A leucine on a helix of the target, a Dabb family protein from an unclassified Roseivirga, sat at the middle of this binding site, with greasy neighbours around it and polar side chains at the rim. The binder was a 74-residue minibinder. All structures and binding effects described here came from computation rather than measurement.

Target sequence: MRMAKVCFALLLLAMTACHSDVKIKTDSDAKASEDIIDSPFIHTVYFWFKEGVTESQIQDFAKASMNLEEIDGVQKVYDGTPAATDRPNLEKSYDYALVVLMKDLATHDAYQQDSIHLNLLAAYSGMFERVLVTDID

Starting binder: QQEEQKVLEAVAKAAEELKKQGYEVKVVVMKVEDEKQAEILREMLGPNFPIFVYEFEENGKKKYYIVPIFKKKQ

The two are predicted to dock like this:
């Protein structure tokens, strides 16, 4: 209770830092932007959740994880669960995955220190049983 | 309640010492329910971050406050 109140207050203050950016897209510009990936540093995280974690808790975590896109230098966040593919060498035992697209290693280092990232971990890392991170550059 | 106040005081003192050495300090206090969670957080935050760990006992179980204290890259 005590820690949760402090964490909520800090999280609310961080989330009230409003970005009033209104994205106005033209059809051609938006389409071309989505076809080109200009983020060579790719940070991927696989999560195994503790026994007893509910689907509602996973959905809450997934929704909160999308706020990582608000971090300066993060260009896109994708998430998902294991695809319905079937091969001997597939890692399919994870429950959830995040893919965070960034420009370079320096951007990744700044991302790790960002309060949005830290508050996400503070709020949800209690759900984690195992985490596997891959970084490609 | 009283453990949290002790952690905040210890973190503030450590942060002042680090600021004297030229570190940029951002404080996010994480209450951690077990050693497994603490290990995961340490691994996810990387070895490049100073981490303050305060260990205490609640209802016969060990619990932790983990506070990452950031180093500004020179």
């Amino acid at each position: 209770m005590r820690m949760a109140k402090v964490c909520f207050a800090l999280l609310l203050l961080a989330m009230t830092a409003c970005h009033s950016d209104v994205k106005i897209k033209t059809d051609s510009d938006a389409k071309a932007s989505e076809d080109i990936i200009d983020s060579p540093f790719i940070h991927t995280v696989y999560f195994w959740f503790k026994e007893g974690v509910t689907e509602s808790q996973i959905q809450d975590f997934a929704k909160a994880s999308m706020n990582l896109e608000e971090i300066d230098g993060v260009q896109k966040v994708y998430d998902g669960t294991p695809a319905a593919t079937d091969r001997p060498n597939l890692e399919k035992s994870y429950d959830y995955a995040l893919v965070v697209l960034m420009k370079d290693l320096a951007t990744h280092d700044a991302y790790q220190q960002d309060s949005i990232h830290l508050n996400l971990l503070a709020a949800y890392s209690g759900m984690f049983e195992r985490v596997l991170v891959t970084d490609i550059d | 309640q009283q453990e949290e106040q002790k952690v905040l005081e210890a973190v503030a003192k450590a942060a002042e010492e680090l600021k004297k050495q030229g570190y940029e300090v951002k404080v996010v206090v994480m209450k951690v329910e077990d050693e497994k969670q603490a290990e995961i957080l340490r691994e996810m935050l990387g070895p490049n971050f100073p981490i303050f760990v305060y260990e205490f006992e609640e209802n016969g179980k060990k619990k932790y406050y983990i506070v990452p204290i950031f180093k500004k890259k020179q």

That central residue was the target's Leu121. In the starting model, the binder's second helix laid Leu41, Met44 and Leu45 against it, while Ile40 reached the target's Phe128 and Val131. The binder's strands covered the target's Leu118 with Val28, Met30, Pro68 and Phe70. At the edges, binder Asp34 paired with target Lys50, and binder Phe49 rested on target Gln112 and Gln113.

Every mutation below was in the binder, and each round was compared with the working design, the best one up to that point. Residues numbered above 100 belong to the target.

## Round 1: Leu41 and Met44

Our model estimated that Leu41 to Ile with Met44 to Lys sharply diminished binding. Both original residues had packed on Leu121, Leu41 also touching Ser125 and Met44 reaching Phe128 and Val131. The variant had no reliable docked position. Burying a charged lysine in that greasy patch was a likely cost, though the branched isoleucine may have contributed.

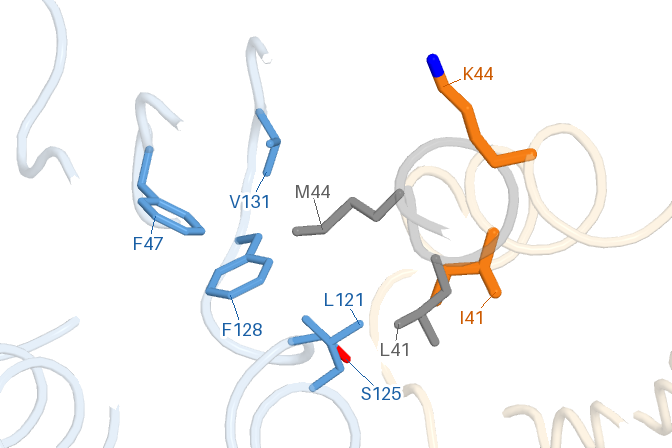
Leu41 to Ile and Met44 to Lys, overlaid on the earlier pose near target Leu121, Phe128 and Val131, with old side chains gray, new ones orange and target residues blue. In every panel, a dashed line is a polar contact in that particular model; the text goes by what most predictions agree on, which may be fewer bonds.

## Round 2: Met30 and Tyr65

Scoring Met30 to Arg with Tyr65 to His suggested poorer binding. Met30 had lain on Leu118 and Ala122, whereas Tyr65 had no stable target contact. Again the model could not place the binder confidently. Arginine probably suited that nonpolar surface badly, but the histidine might also have disturbed the binder's own sheet.

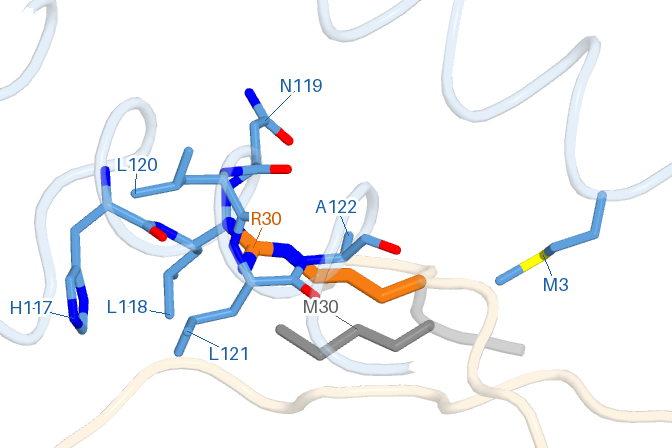
Met30 to Arg, overlaid on the earlier pose near target Leu118, Leu121 and Ala122.

## Round 3: Leu45 and Phe49

Introducing Leu45 to Phe and Phe49 to Tyr was predicted to leave binding about the same. Phe45 kept Leu121 and added Leu118, but Tyr49 only grazed Asp109 and Gln112, and binder Leu41 and Met44 lost some packing. Gains and losses may have cancelled, and the starting design stayed in place.

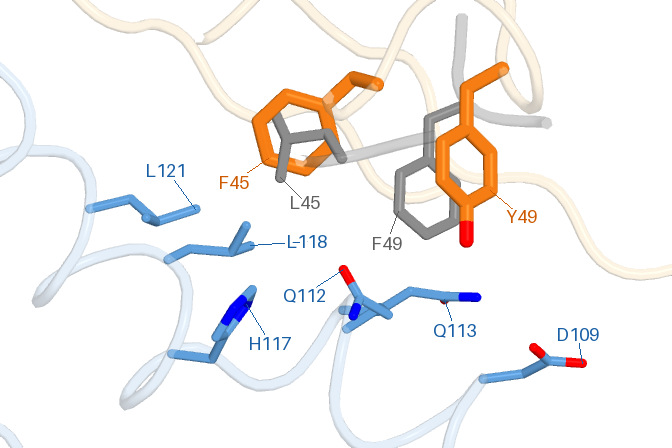
Leu45 to Phe and Phe49 to Tyr, with target Asp109, Gln112, Leu118 and Leu121.

## Round 4: Phe49 and Lys71

Phe49 to Trp with Lys71 to Phe, in and beside the binding region, favored binding in the model. Trp49 packed on Asp109 and hydrogen-bonded to Gln112, something an indole NH can do and a phenyl ring cannot. Position 71 lost its faint touch on Gln113.

Elsewhere, binder Lys26 and Lys36 gained hydrogen bonds to the backbones of Gln113 and Glu129, respectively, and Met30 moved from Leu118 to Leu121. Tryptophan looked the likelier contributor, though the pair was not separated. Both mutations entered the working design.

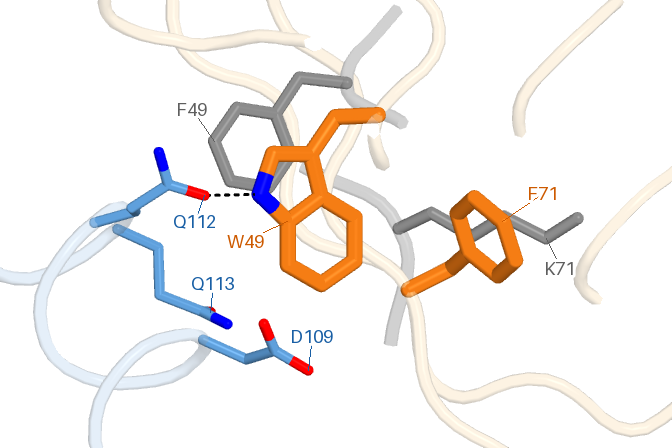
Phe49 to Trp and Lys71 to Phe, with target Asp109, Gln112 and Gln113.

## Round 5: Lys6 and Phe70

The model estimated that Lys6 to Arg with Phe70 to Leu diminished binding. Position 6 stayed clear of the target. Phe70 had spanned Gln112, Gln113 and Leu118, and the smaller leucine no longer reached Gln112. The binder shifted, losing the backbone hydrogen bonds made by Lys26 and Lys36.

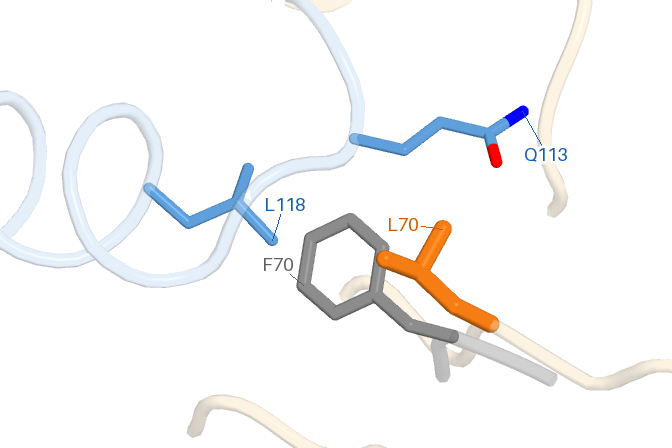
Phe70 to Leu near target Gln113 and Leu118, with the old binder overlaid on the new pose.

## Round 6: Trp49 and Lys72

Scoring Trp49 to Tyr with Lys72 to Arg pointed to poorer binding. Tyrosine merely brushed Asp109 and Gln113, without tryptophan's hydrogen bond to Gln112. Arg72 made only a glancing contact with Gln113, and binder Lys36 lost its salt bridge to Glu129.

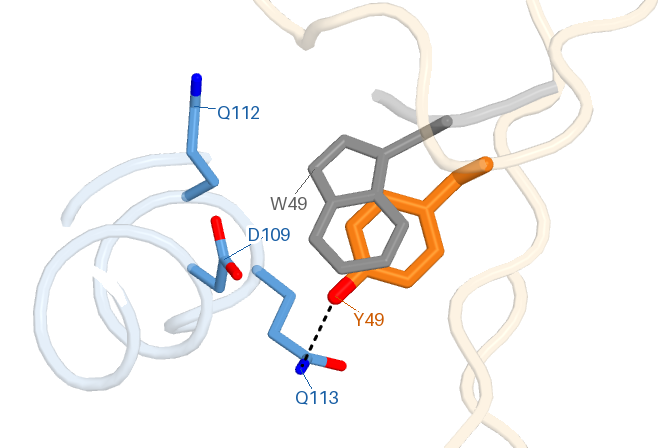
Trp49 to Tyr, with target Asp109, Gln112 and Gln113.

## Round 7: Phe70 and Lys72

Introducing Phe70 to Leu and Lys72 to Arg was expected to lower binding. Leu70 again fell short of Gln112, the same backbone hydrogen bonds disappeared, and Arg72 found no lasting partner. The resemblance to round 5 suggested the shared leucine was responsible.

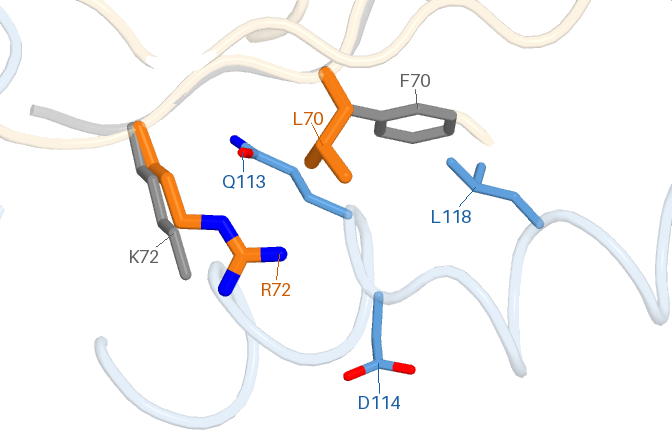
Phe70 to Leu and Lys72 to Arg near target Gln113 and Leu118, with the old binder overlaid on the new pose.

## Round 8: Lys26 and Phe70

Lys26 to Gln with Phe70 to Leu, both within the binding region, disfavored binding in the prediction. Gln26 gave up the hydrogen bond to Gln113's backbone and only skimmed Ser115. In a shifted pose, Leu70 picked up Ser115 but lost Gln112.

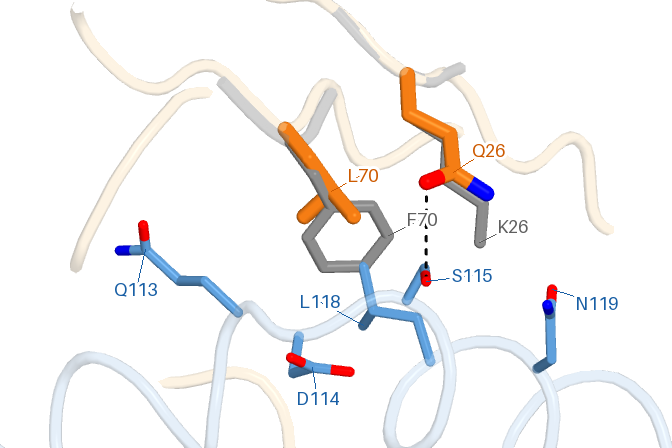
Lys26 to Gln and Phe70 to Leu near target Gln113, Ser115 and Leu118, with the old binder overlaid on the new pose.

## Round 9: Trp49

Our model estimated that Trp49 to Tyr alone diminished binding. As in round 6, firm packing on Asp109 and the bond to Gln112 gave way to marginal contacts. Tyrosine can also donate a hydrogen bond, so the indole's broader face and the placement of its donor probably mattered.

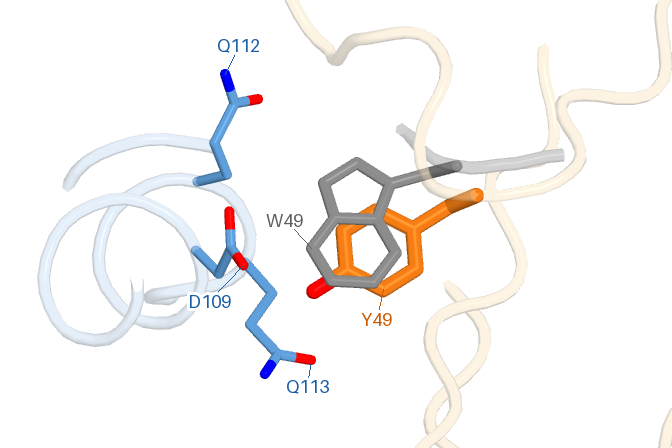
Trp49 to Tyr as a single mutation, with target Asp109, Gln112 and Gln113.

## Round 10: Lys26 and Lys72

Scoring Lys26 to Gln with Lys72 to Arg suggested weaker binding. This time Gln26 kept the hydrogen bond to Gln113's backbone, and position 72 stayed off the target, so the contacts did not explain the drop.

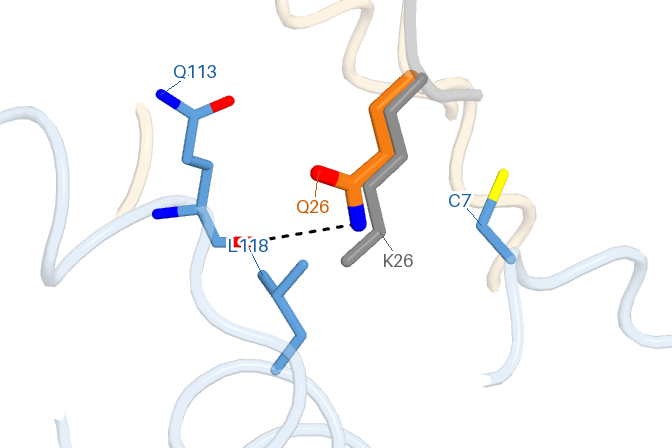
Lys26 to Gln near target Gln113 and Leu118, with the old binder overlaid on the new pose.

## Round 11: Phe70

Introducing Phe70 to Leu by itself lowered predicted binding. The Gln112 contact went, the pose moved, and binder Lys26 and Lys36 again lost their backbone partners. Leucine kept the greasy contact with Leu118, but apparently lacked the flat, wide surface needed to cover the glutamines as well.

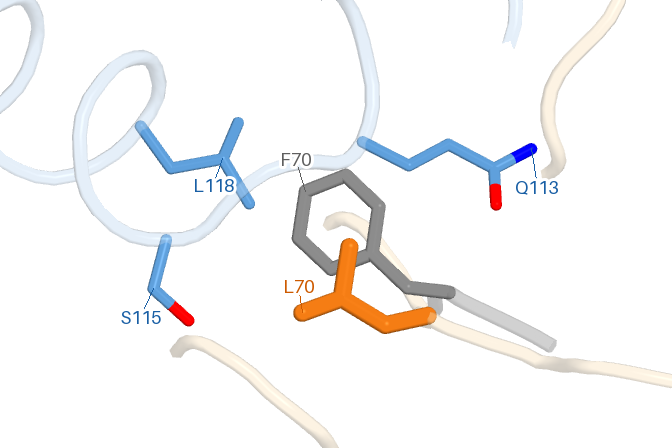
Phe70 to Leu near target Gln113, Ser115 and Leu118, with the old binder overlaid on the new pose.

## Round 12: Lys19 and Glu33

Lys19 to Arg with Glu33 to Asp disfavored binding in the model. Both preserved charge, and neither position held a steady target contact before or after. However, binder Asp34 lost its salt bridge to target Lys50. Changing the adjacent loop residue may have unsettled it.

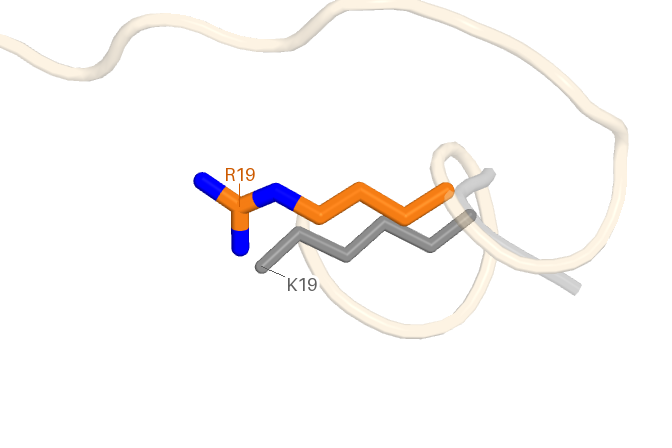
Lys19 to Arg, with the old binder overlaid on the new pose and no target residue near enough to draw.

## Round 13: Lys26

The model estimated that Lys26 to Gln alone diminished binding. The backbone hydrogen bond was replaced by light touches on Gln113, Ser115 and Leu118. Since round 10 had also fared worse with that bond intact, lysine's charge or longer reach may have counted beyond the bond itself.

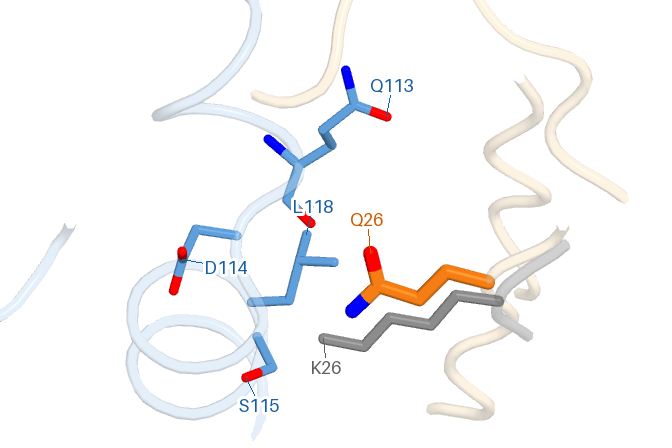
Lys26 to Gln near target Gln113, Ser115 and Leu118, with the old binder overlaid on the new pose.

## Round 14: Asn48

Scoring Asn48 to Arg suggested much better binding. This loop asparagine had hardly reached Asp109, whereas the longer, positively charged arginine formed a salt bridge with it. The ion pair was the likely source of the gain, which came even though binder Met30 slipped off Leu121. Arg48 joined the working design.

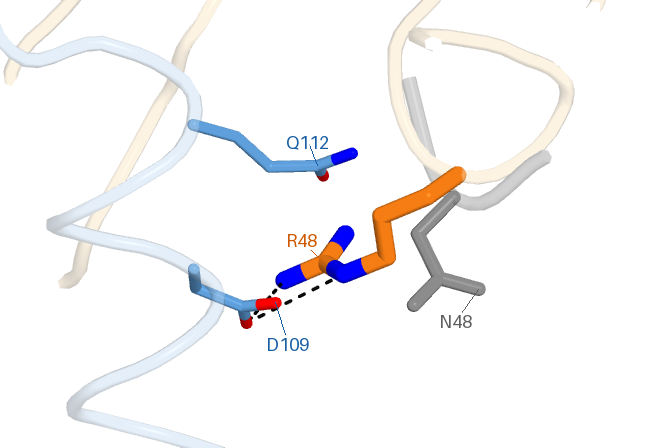
Asn48 to Arg, with target Asp109 and Gln112.

## Round 15: Leu41 and Phe70

Introducing Leu41 to Tyr and Phe70 to His was predicted to lower binding severely. No trustworthy pose remained. Tyrosine may have crowded the space Leu41 filled against Leu121 and Ser125, while histidine offered Leu118 a smaller, more polar ring. Either could have been responsible.

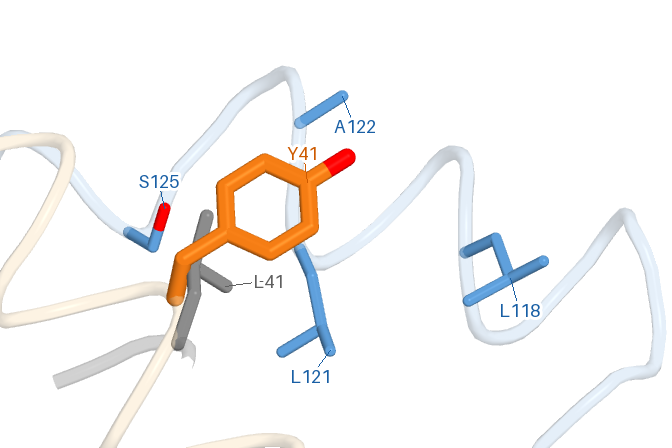
Leu41 to Tyr, overlaid on the earlier pose near target Leu118, Leu121, Ala122 and Ser125.

## Round 16: Leu41 and Phe70 again

Leu41 to Asn with Phe70 to Tyr, within the binding region, strongly disfavored computed binding. Asn41 hydrogen-bonded to Ser125 but left Leu121, and Tyr70 kept only Gln113. The binder shifted, and Trp49 lost its bond to Gln112. The new polar contact seemed a poor trade for packing on the target's leucines.

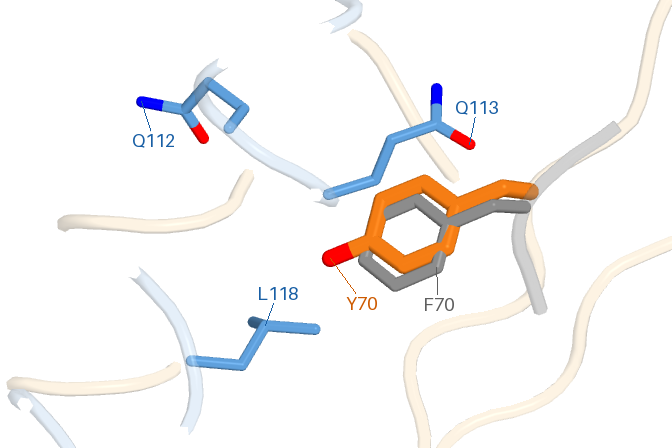
Phe70 to Tyr near target Gln112, Gln113 and Leu118, with the old binder overlaid on the new pose.

## Round 17: Ile66 and Lys72

Our model estimated that Ile66 to Phe with Lys72 to Arg boosted binding, and both were kept. Neither strand position touched the target steadily, but binder Met30 regained Leu121 and Leu45 reached Gln112. Altered packing inside the binder was one possible cause, though neither mutation was tested alone.

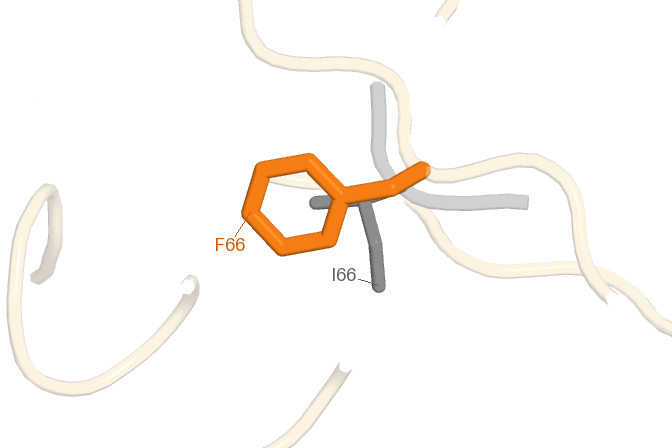
Ile66 to Phe, with no target residue near enough to draw.

## What the target wanted

The round 17 design was the overall best, carrying Arg48, Trp49, Phe66, Phe71 and Arg72. It had a confidently modelled interface and far better predicted binding than the start.

Final binder: QQEEQKVLEAVAKAAEELKKQGYEVKVVVMKVEDEKQAEILREMLGPRWPIFVYEFEENGKKKYYFVPIFFRKQ

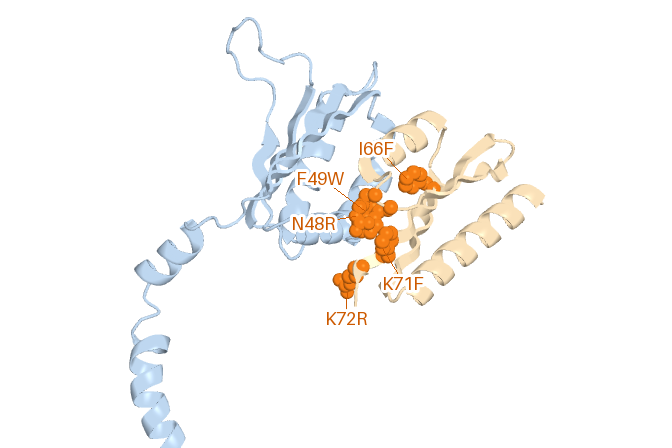
The final complex, with the target pale blue, the binder pale orange and side chains that differ from the start as orange spheres.

The predictions favored a nonpolar centre, with binder Val28, Met30, Ile40, Leu41 and Met44 covering the target's Leu118, Leu121, Ala122, Phe128 and Val131. Variants with charged or polar residues at 30, 41 or 44 all fared worse, although each carried a second mutation.

At the rim, the clearest gain came from a long, positive side chain at binder position 48, facing Asp109. The models also preferred tryptophan over tyrosine at 49 beside Gln112, phenylalanine over leucine at 70 across Gln112, Gln113 and Leu118, and lysine over glutamine at 26 near Gln113's backbone. Along the far edge, binder Asp34, Lys36 and Gln37 supplied polar partners for target Lys50, Glu129 and Ser125, respectively.

The predictions argued against putting charge on the greasy patch, shrinking the aromatics at 49 and 70, or giving up central packing for a hydrogen bond.